# Editing a nanobody against portal protein

The target is portal protein.

Target sequence: MISSLYKFLNNNPLLVQLIGQNRVFPIFTTDTSKPSLVYNAKSLKAEVSTYEILFSINIIWTNFDTILQIEKILNQLLHFADSSIFCNLDNYIFNSLNAGGTSCIYNPQDKRYEYTINYKITYKEN

Starting nanobody, numbered sequentially along the chain: QVQLVESGGGLVQAEGSLRLSCLVSGDKFSDAIMGWYRQAPGKQREFVARIMTKGAYAYADSVRGRFTISKDNSKKTLYLQMGSLQPEDTAVYYCRLEDLDDYWGQGTQVTVSS

All structures and effects of edits described here come from computational prediction, not from measurement.

## Trial 1: D99→N

In the binder's CDR3, D99 makes a backbone hydrogen bond to target Q76, and D99→N removes its charge while preserving its size. The edit leaves predicted affinity about as it is, so the starting design remains the running best. N99 rests against target L14 and loses the hydrogen bond, an exchange that may roughly balance.

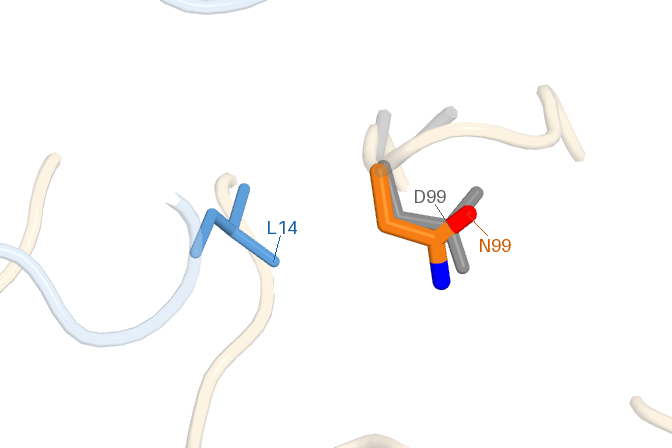
D99→N beside target L14, with the old side chain in gray, the new one in orange and target residues in blue. Each close-up shows one of several predicted models, with close polar atoms joined by dashes; a bond that most other predictions lack is treated as absent in the text.

## Trial 2: Y57→I, A58→F and D99→M

In CDR2, Y57 lies against target N88 and pairs with its backbone, while A58 touches target C87. Both are replaced, along with D99 and its link to target Q76. Computed against the running best, the outcome is strongly negative for binding, and the edits are dropped. No reliable bound structure emerges. Phenylalanine may be too large for the space alanine occupies, but any of the edits could be responsible.

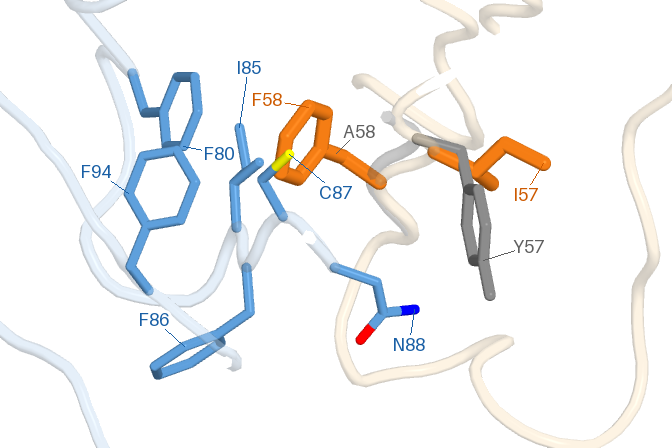
A58→F and Y57→I overlaid on the earlier design's pose, near target F80, C87 and N88.

## Trial 3: Y59→I and D101→Q

Binder Y59 shares a backbone hydrogen bond with target F86, and binder D101 only grazes target K72. With these edits, modelled binding is essentially unaffected, and the running best stands. I59 keeps the bond and Q101 stays at the margin. The tolerance is plausible, since a main-chain bond can often survive a change of side chain.

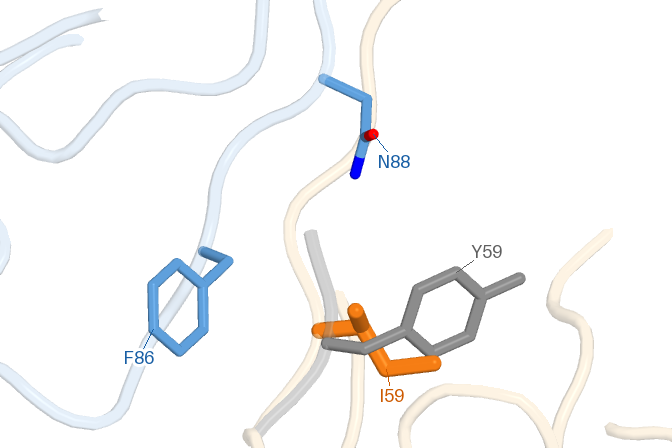
Y59→I with target F86 and N88.

## Trial 4: R50→L and G55→S

Binder R50 leans on target Q76 and hydrogen-bonds to its backbone, whereas binder G55 brushes target N88 and L89. The pair of edits greatly weakens predicted affinity and is discarded. The binder's placement becomes uncertain, so the cause is open: leucine cannot supply arginine's hydrogen bond, and serine may restrict a turn that glycine permits.

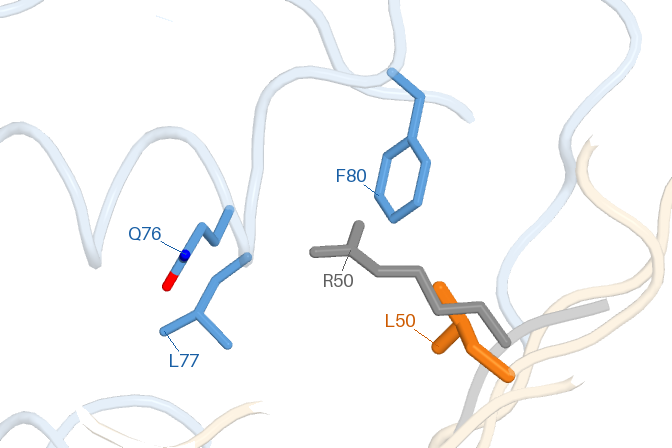
R50→L with target Q76, L77 and F80.

## Trial 5: D31→W and G55→Q

These edits enlarge CDR1 residue D31, which touches target P13, and G55, which sits at the fringe of target N88 and L89. The computed result is negative for binding, and neither is kept. There is no dependable structure from which to read new contacts. Crowding by tryptophan and strain from losing glycine are both possible.

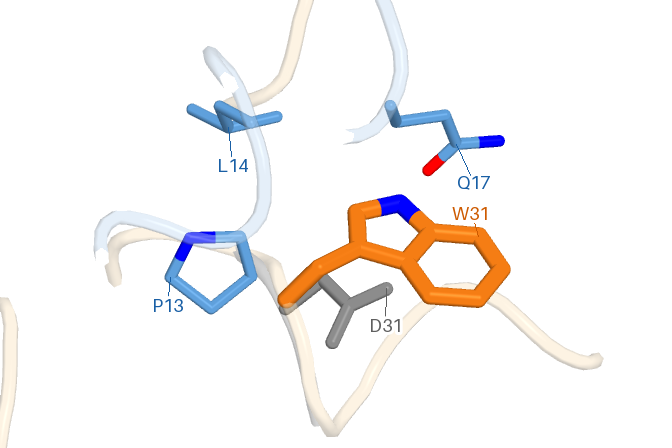
D31→W with target P13, L14 and Q17.

## Trial 6: R50→Y, Y59→R and L100→F

Binder R50 and Y59 bond to the backbones of target Q76 and F86, respectively. Binder L100 sits against target Q69 and I73, with a backbone hydrogen bond to target K72. When all three change, predicted binding suffers badly, and the set is rejected. The complex cannot be modelled with confidence. Rigid rings at positions 50 and 100 may fit the target helix poorly, though no edit is tested separately.

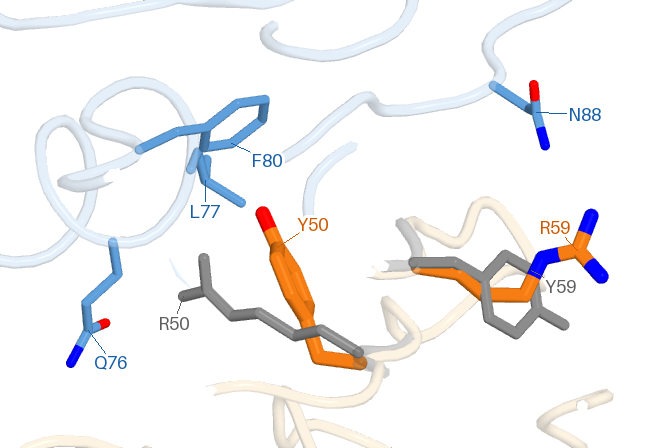
R50→Y and Y59→R overlaid on the earlier design's pose, with target Q76, L77, F80 and N88.

## Trial 7: A58→S

This edit adds a hydroxyl to binder A58, which rests on target C87. Expected affinity stays about the same, and alanine is retained. S58 makes the same contact, suggesting that the site accepts another small side chain but has little use for the hydroxyl.

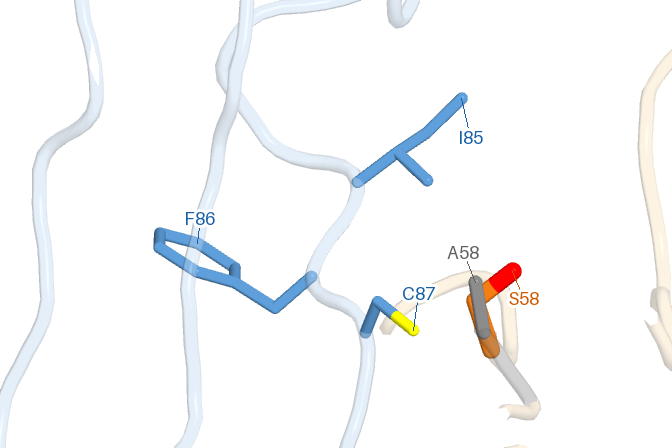
A58→S with target I85, F86 and C87.

## Trial 8: A56→V

Binder A56 touches F8 on a target helix, and valine adds two methyl groups there. Compared with the running best, the computed outcome is strongly positive for binding, and this variant takes its place.

V56 still meets target F8, which binder T53 now touches too. Binder D61 gains contact with target F86, while binder M52 and Y57 lose their packing against target C87 and N88, respectively. The single edit earns the credit, probably because a compact, branched hydrocarbon covers the aromatic ring more fully than alanine does.

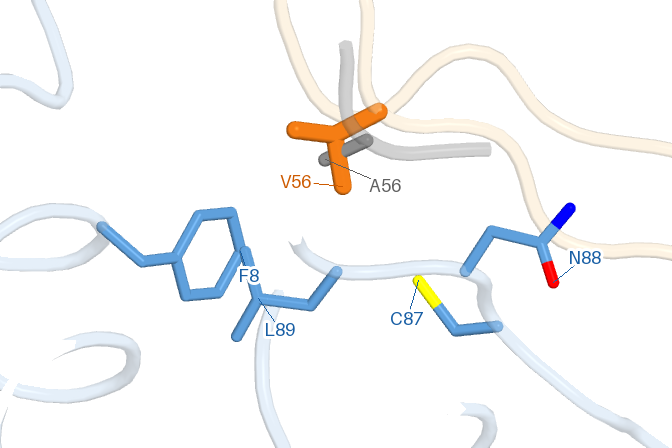
A56→V with target F8, C87, N88 and L89.

## Trial 9: R50→Q, T53→P and Y59→S

In the running best, T53 touches target F8, while R50 and Y59 retain their bonds to the backbones of target Q76 and F86. With these replacements, modelled binding suffers, and none is carried forward. Q50 and S59 preserve both bonds, Q50 also reaches target F80, and P53 contacts target P13 instead of F8. Reduced coverage of F8 could outweigh the added packing, although the edits cannot be separated.

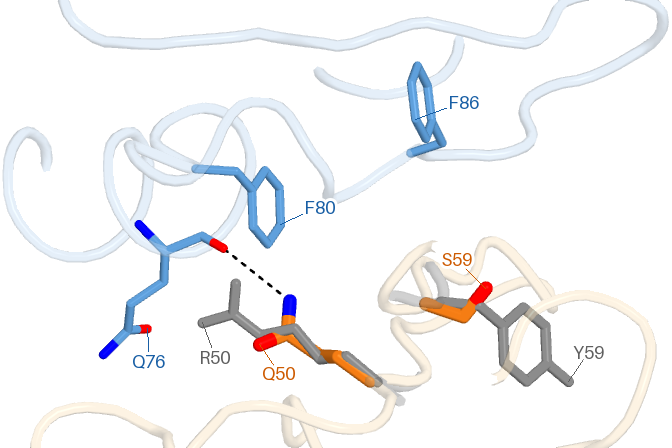
Y59→S and R50→Q with target Q76, F80 and F86.

## Trial 10: T53→P, E98→Q and D99→N

Here proline replaces T53, next to target F8, and two CDR3 acids become amides. Binder E98 lies against target Q76, while binder D99 now touches target L14 besides making its backbone bond to Q76. The combination sharply lowers predicted affinity and is set aside.

Q98 keeps its contact, but P53 shifts to target P13 and N99 scarcely reaches target L14. Binder D31 loses a hydrogen bond to target Q17, and binder M52 leaves target L77. The hold on the target's helices appears to loosen in several places.

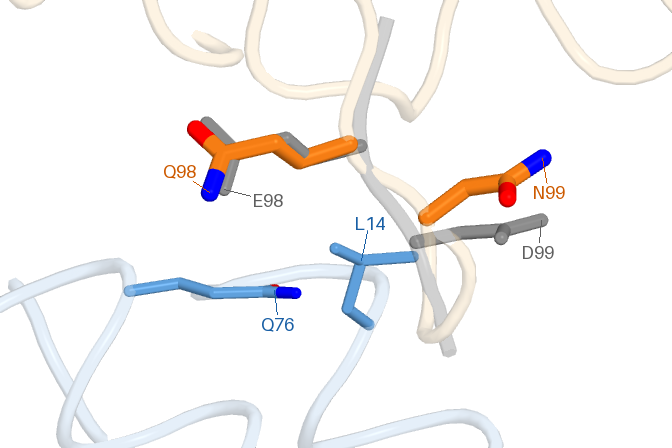
D99→N and E98→Q with target L14 and Q76.

## Trial 11: T53→P and D99→N

The same edits are made at T53, beside target F8, and D99, beside target L14 and Q76, with binder E98 left intact. The computed effect on binding is strongly negative, so the running best holds. P53 again moves to target P13, N99 makes only glancing contacts, and binder D31, M52 and L100 lose their links to target Q17, L77 and Q69, respectively. The decline therefore does not require E98→Q. Less coverage of target F8 remains a plausible contributor.

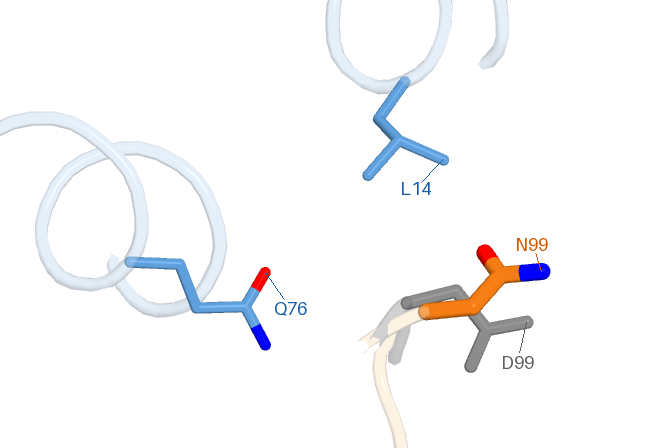
D99→N with target L14 and Q76.

## Trial 12: V56→L, Y57→W and E98→H

Binder V56 touches target F8, Y57 pairs with the backbone of target N88, and E98 rests on target Q76. Under these edits, predicted binding suffers greatly, and they are dropped.

L56 extends to target L89 and F94, W57 adds packing against target N88, and H98 hydrogen-bonds to target Q76. Yet binder M52 and T53 both leave target F8, and binder D31 loses its bond to target Q17. The larger side chains may gain their own contacts by displacing their neighbours.

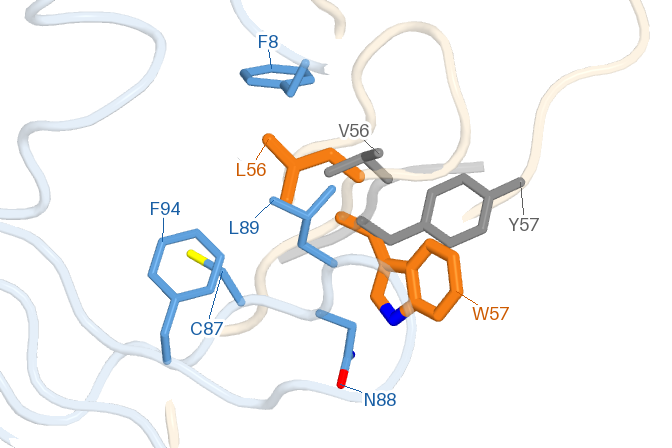
V56→L and Y57→W with target F8, N88, L89 and F94.

## Trial 13: R50→M and K54→L

Two positive binder residues become hydrophobic: R50, bonded to the backbone of target Q76, and K54, which has no consistent target partner. The pair weakens expected affinity and is not adopted. M50 settles against target F80, and L54 against target F8 and N11. However, the hydrogen bonds from binder positions 50 and 31 disappear, and binder T53 moves from target F8 to P13. The new packing apparently fails to repay these losses.

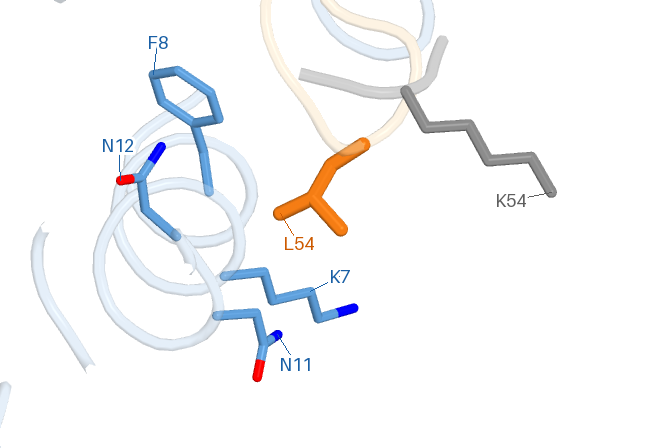
K54→L with target K7, F8, N11 and N12.

## Trial 14: T53→P, K54→L and D99→N

This trial changes T53 at target F8, the unengaged K54, and D99 at target L14 and Q76. Computed against the running best, the outcome is positive for binding, and all three edits join V56.

P53 lies on target P13 and L14, and L54 covers target F8 and N11. N99 touches target L14 and hydrogen-bonds to target Q17, which binder D31 releases. The gain comes despite lost backbone bonds from binder Y59 and D61 to target F86 and S84.

Only K54→L distinguishes this variant from trial 11, so leucine makes the difference in this setting. It probably supplies the contact with F8 that position 53 gives up on becoming proline.

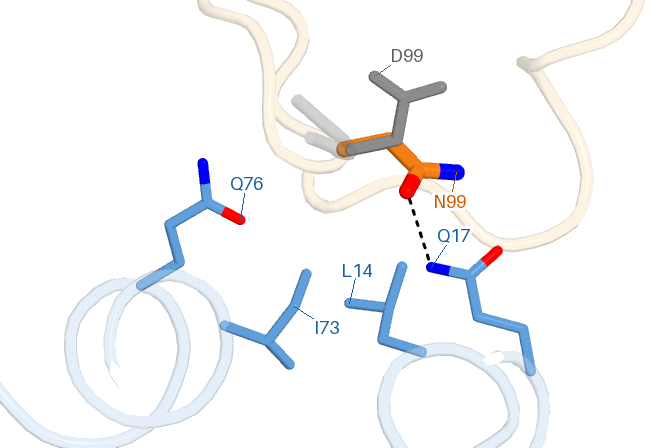
D99→N with target L14, Q17, I73 and Q76.

## Trial 15: M34→V and R50→M

In CDR1, M34 has no lasting contact with the target, while binder R50 still bonds to the backbone of target Q76. With this pair, modelled binding improves, and both edits enter the running best.

V34 stays out of contact, M50 trades the hydrogen bond for packing against target F80, and binder P53 and L54 both reach target N12. Methionine's flexible, sulfur-bearing chain suits an aromatic neighbour. Because the same contact accompanies a decline in trial 13, its value may depend on the surrounding loops, or V34 may help indirectly.

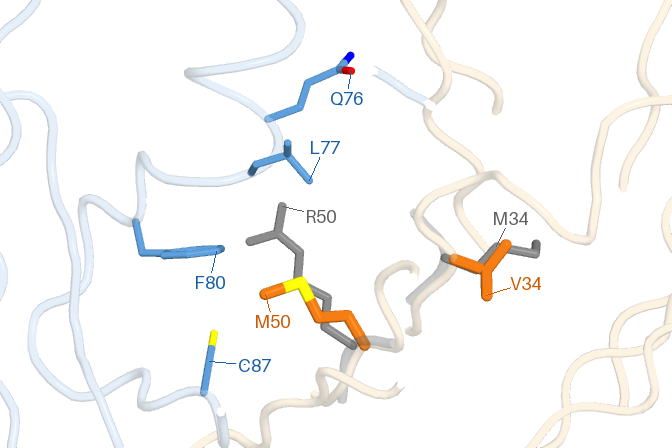
R50→M and M34→V with target Q76, L77, F80 and C87.

## Trial 16: Y57→S

Binder Y57 both rests against target N88 and pairs with its backbone. Shrinking it to serine weakens predicted affinity, so tyrosine stays. S57 keeps the backbone bond and adds another hydrogen bond to N88, and the backbone bonds to target F86 and S84 return. Packing is lost, however, at N88 and between binder L54, V56 and E98 and target N12, C87 and Q76, respectively. The added bonds, which must compete with water, seem a poor substitute for that packing.

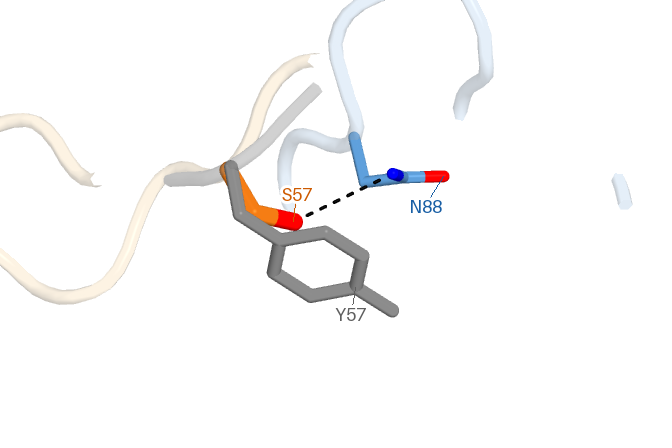
Y57→S with target N88.

## Trial 17: V56→I and A58→P

Binder V56 now touches target F8 and C87, and binder A58 also meets C87. The computed result of changing both is strongly negative for binding, and the running best is unchanged. No trustworthy arrangement of the complex results. Proline could distort the backbone pairing at neighbouring binder Y57, or isoleucine could overfill valine's space.

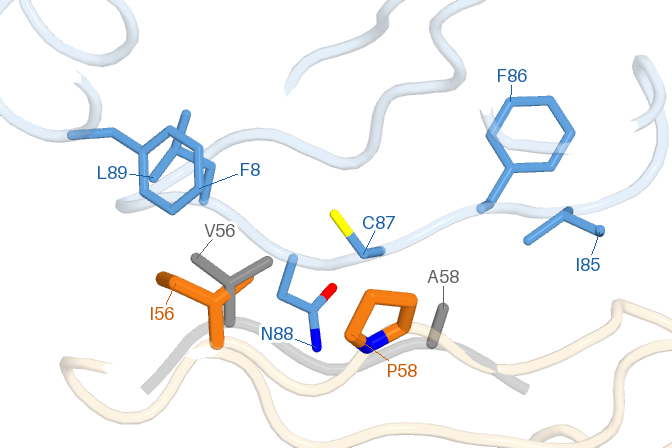
V56→I and A58→P with target F8, F86, C87 and N88.

## Trial 18: I33→F

In CDR1, I33 nestles among target L14, Q76 and L77. With phenylalanine in its place, expected binding suffers severely, and isoleucine is retained. The bound position is too uncertain to reveal new contacts. A likely explanation is that a broad, rigid ring cannot fit where a branched aliphatic chain bridges the target's helices.

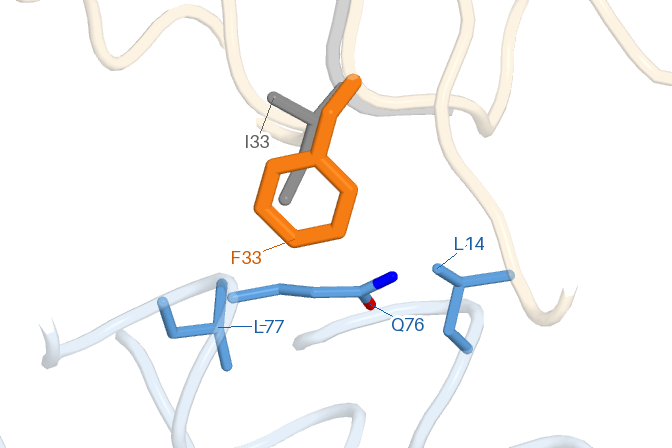
I33→F with target L14, Q76 and L77.

## The resulting design

The overall best is the design from trial 15, predicted to bind far better than the start. It carries M34→V, R50→M, T53→P, K54→L, A56→V and D99→N.

Final sequence: QVQLVESGGGLVQAEGSLRLSCLVSGDKFSDAIVGWYRQAPGKQREFVAMIMPLGVYAYADSVRGRFTISKDNSKKTLYLQMGSLQPEDTAVYYCRLENLDDYWGQGTQVTVSS

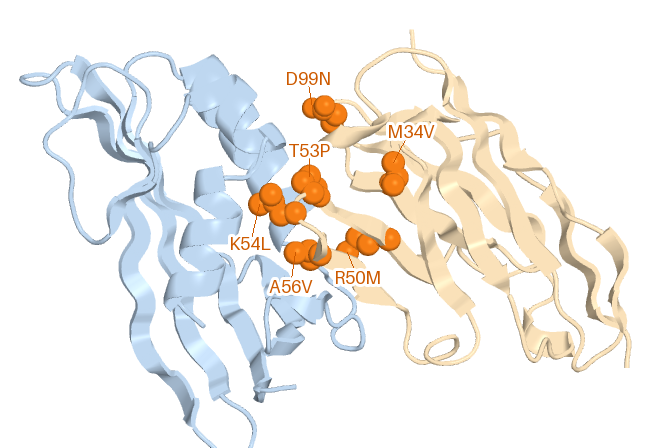
The whole final complex, with the target in pale blue, the binder in pale orange and side chains that differ from the start as orange spheres.

## What this target wants from a binder

The predictions favor closely fitted hydrophobic side chains in CDR2. The clearest evidence supports valine at binder position 56, against target F8 and C87, and leucine at 54 to cover F8 when proline at 53 lies over target N12, P13 and L14. Binder M50 and M52 meet target F80, although M50 is favored only in combination with other edits. Along the target strand, the preferred arrangement is tyrosine at 57, packed and backbone-paired with target N88, and a small residue at 58.

On the helices, the favored design keeps aliphatic I33 against target L14, Q76 and L77, and L100 against target L18, Q69, K72 and I73. Binder E98 rests on target Q76, and the amide of binder N99 bonds to target Q17, though that edit alone brings no predicted gain.

The predictions argue most directly against phenylalanine at 33 and serine at 57. Combined edits also suggest caution about exceeding valine's size at 56, placing bulk or proline at 58, replacing binder G55, or introducing P53 without L54. Additional contacts do not by themselves raise predicted affinity, so each side chain is best judged together with its effect on its neighbours.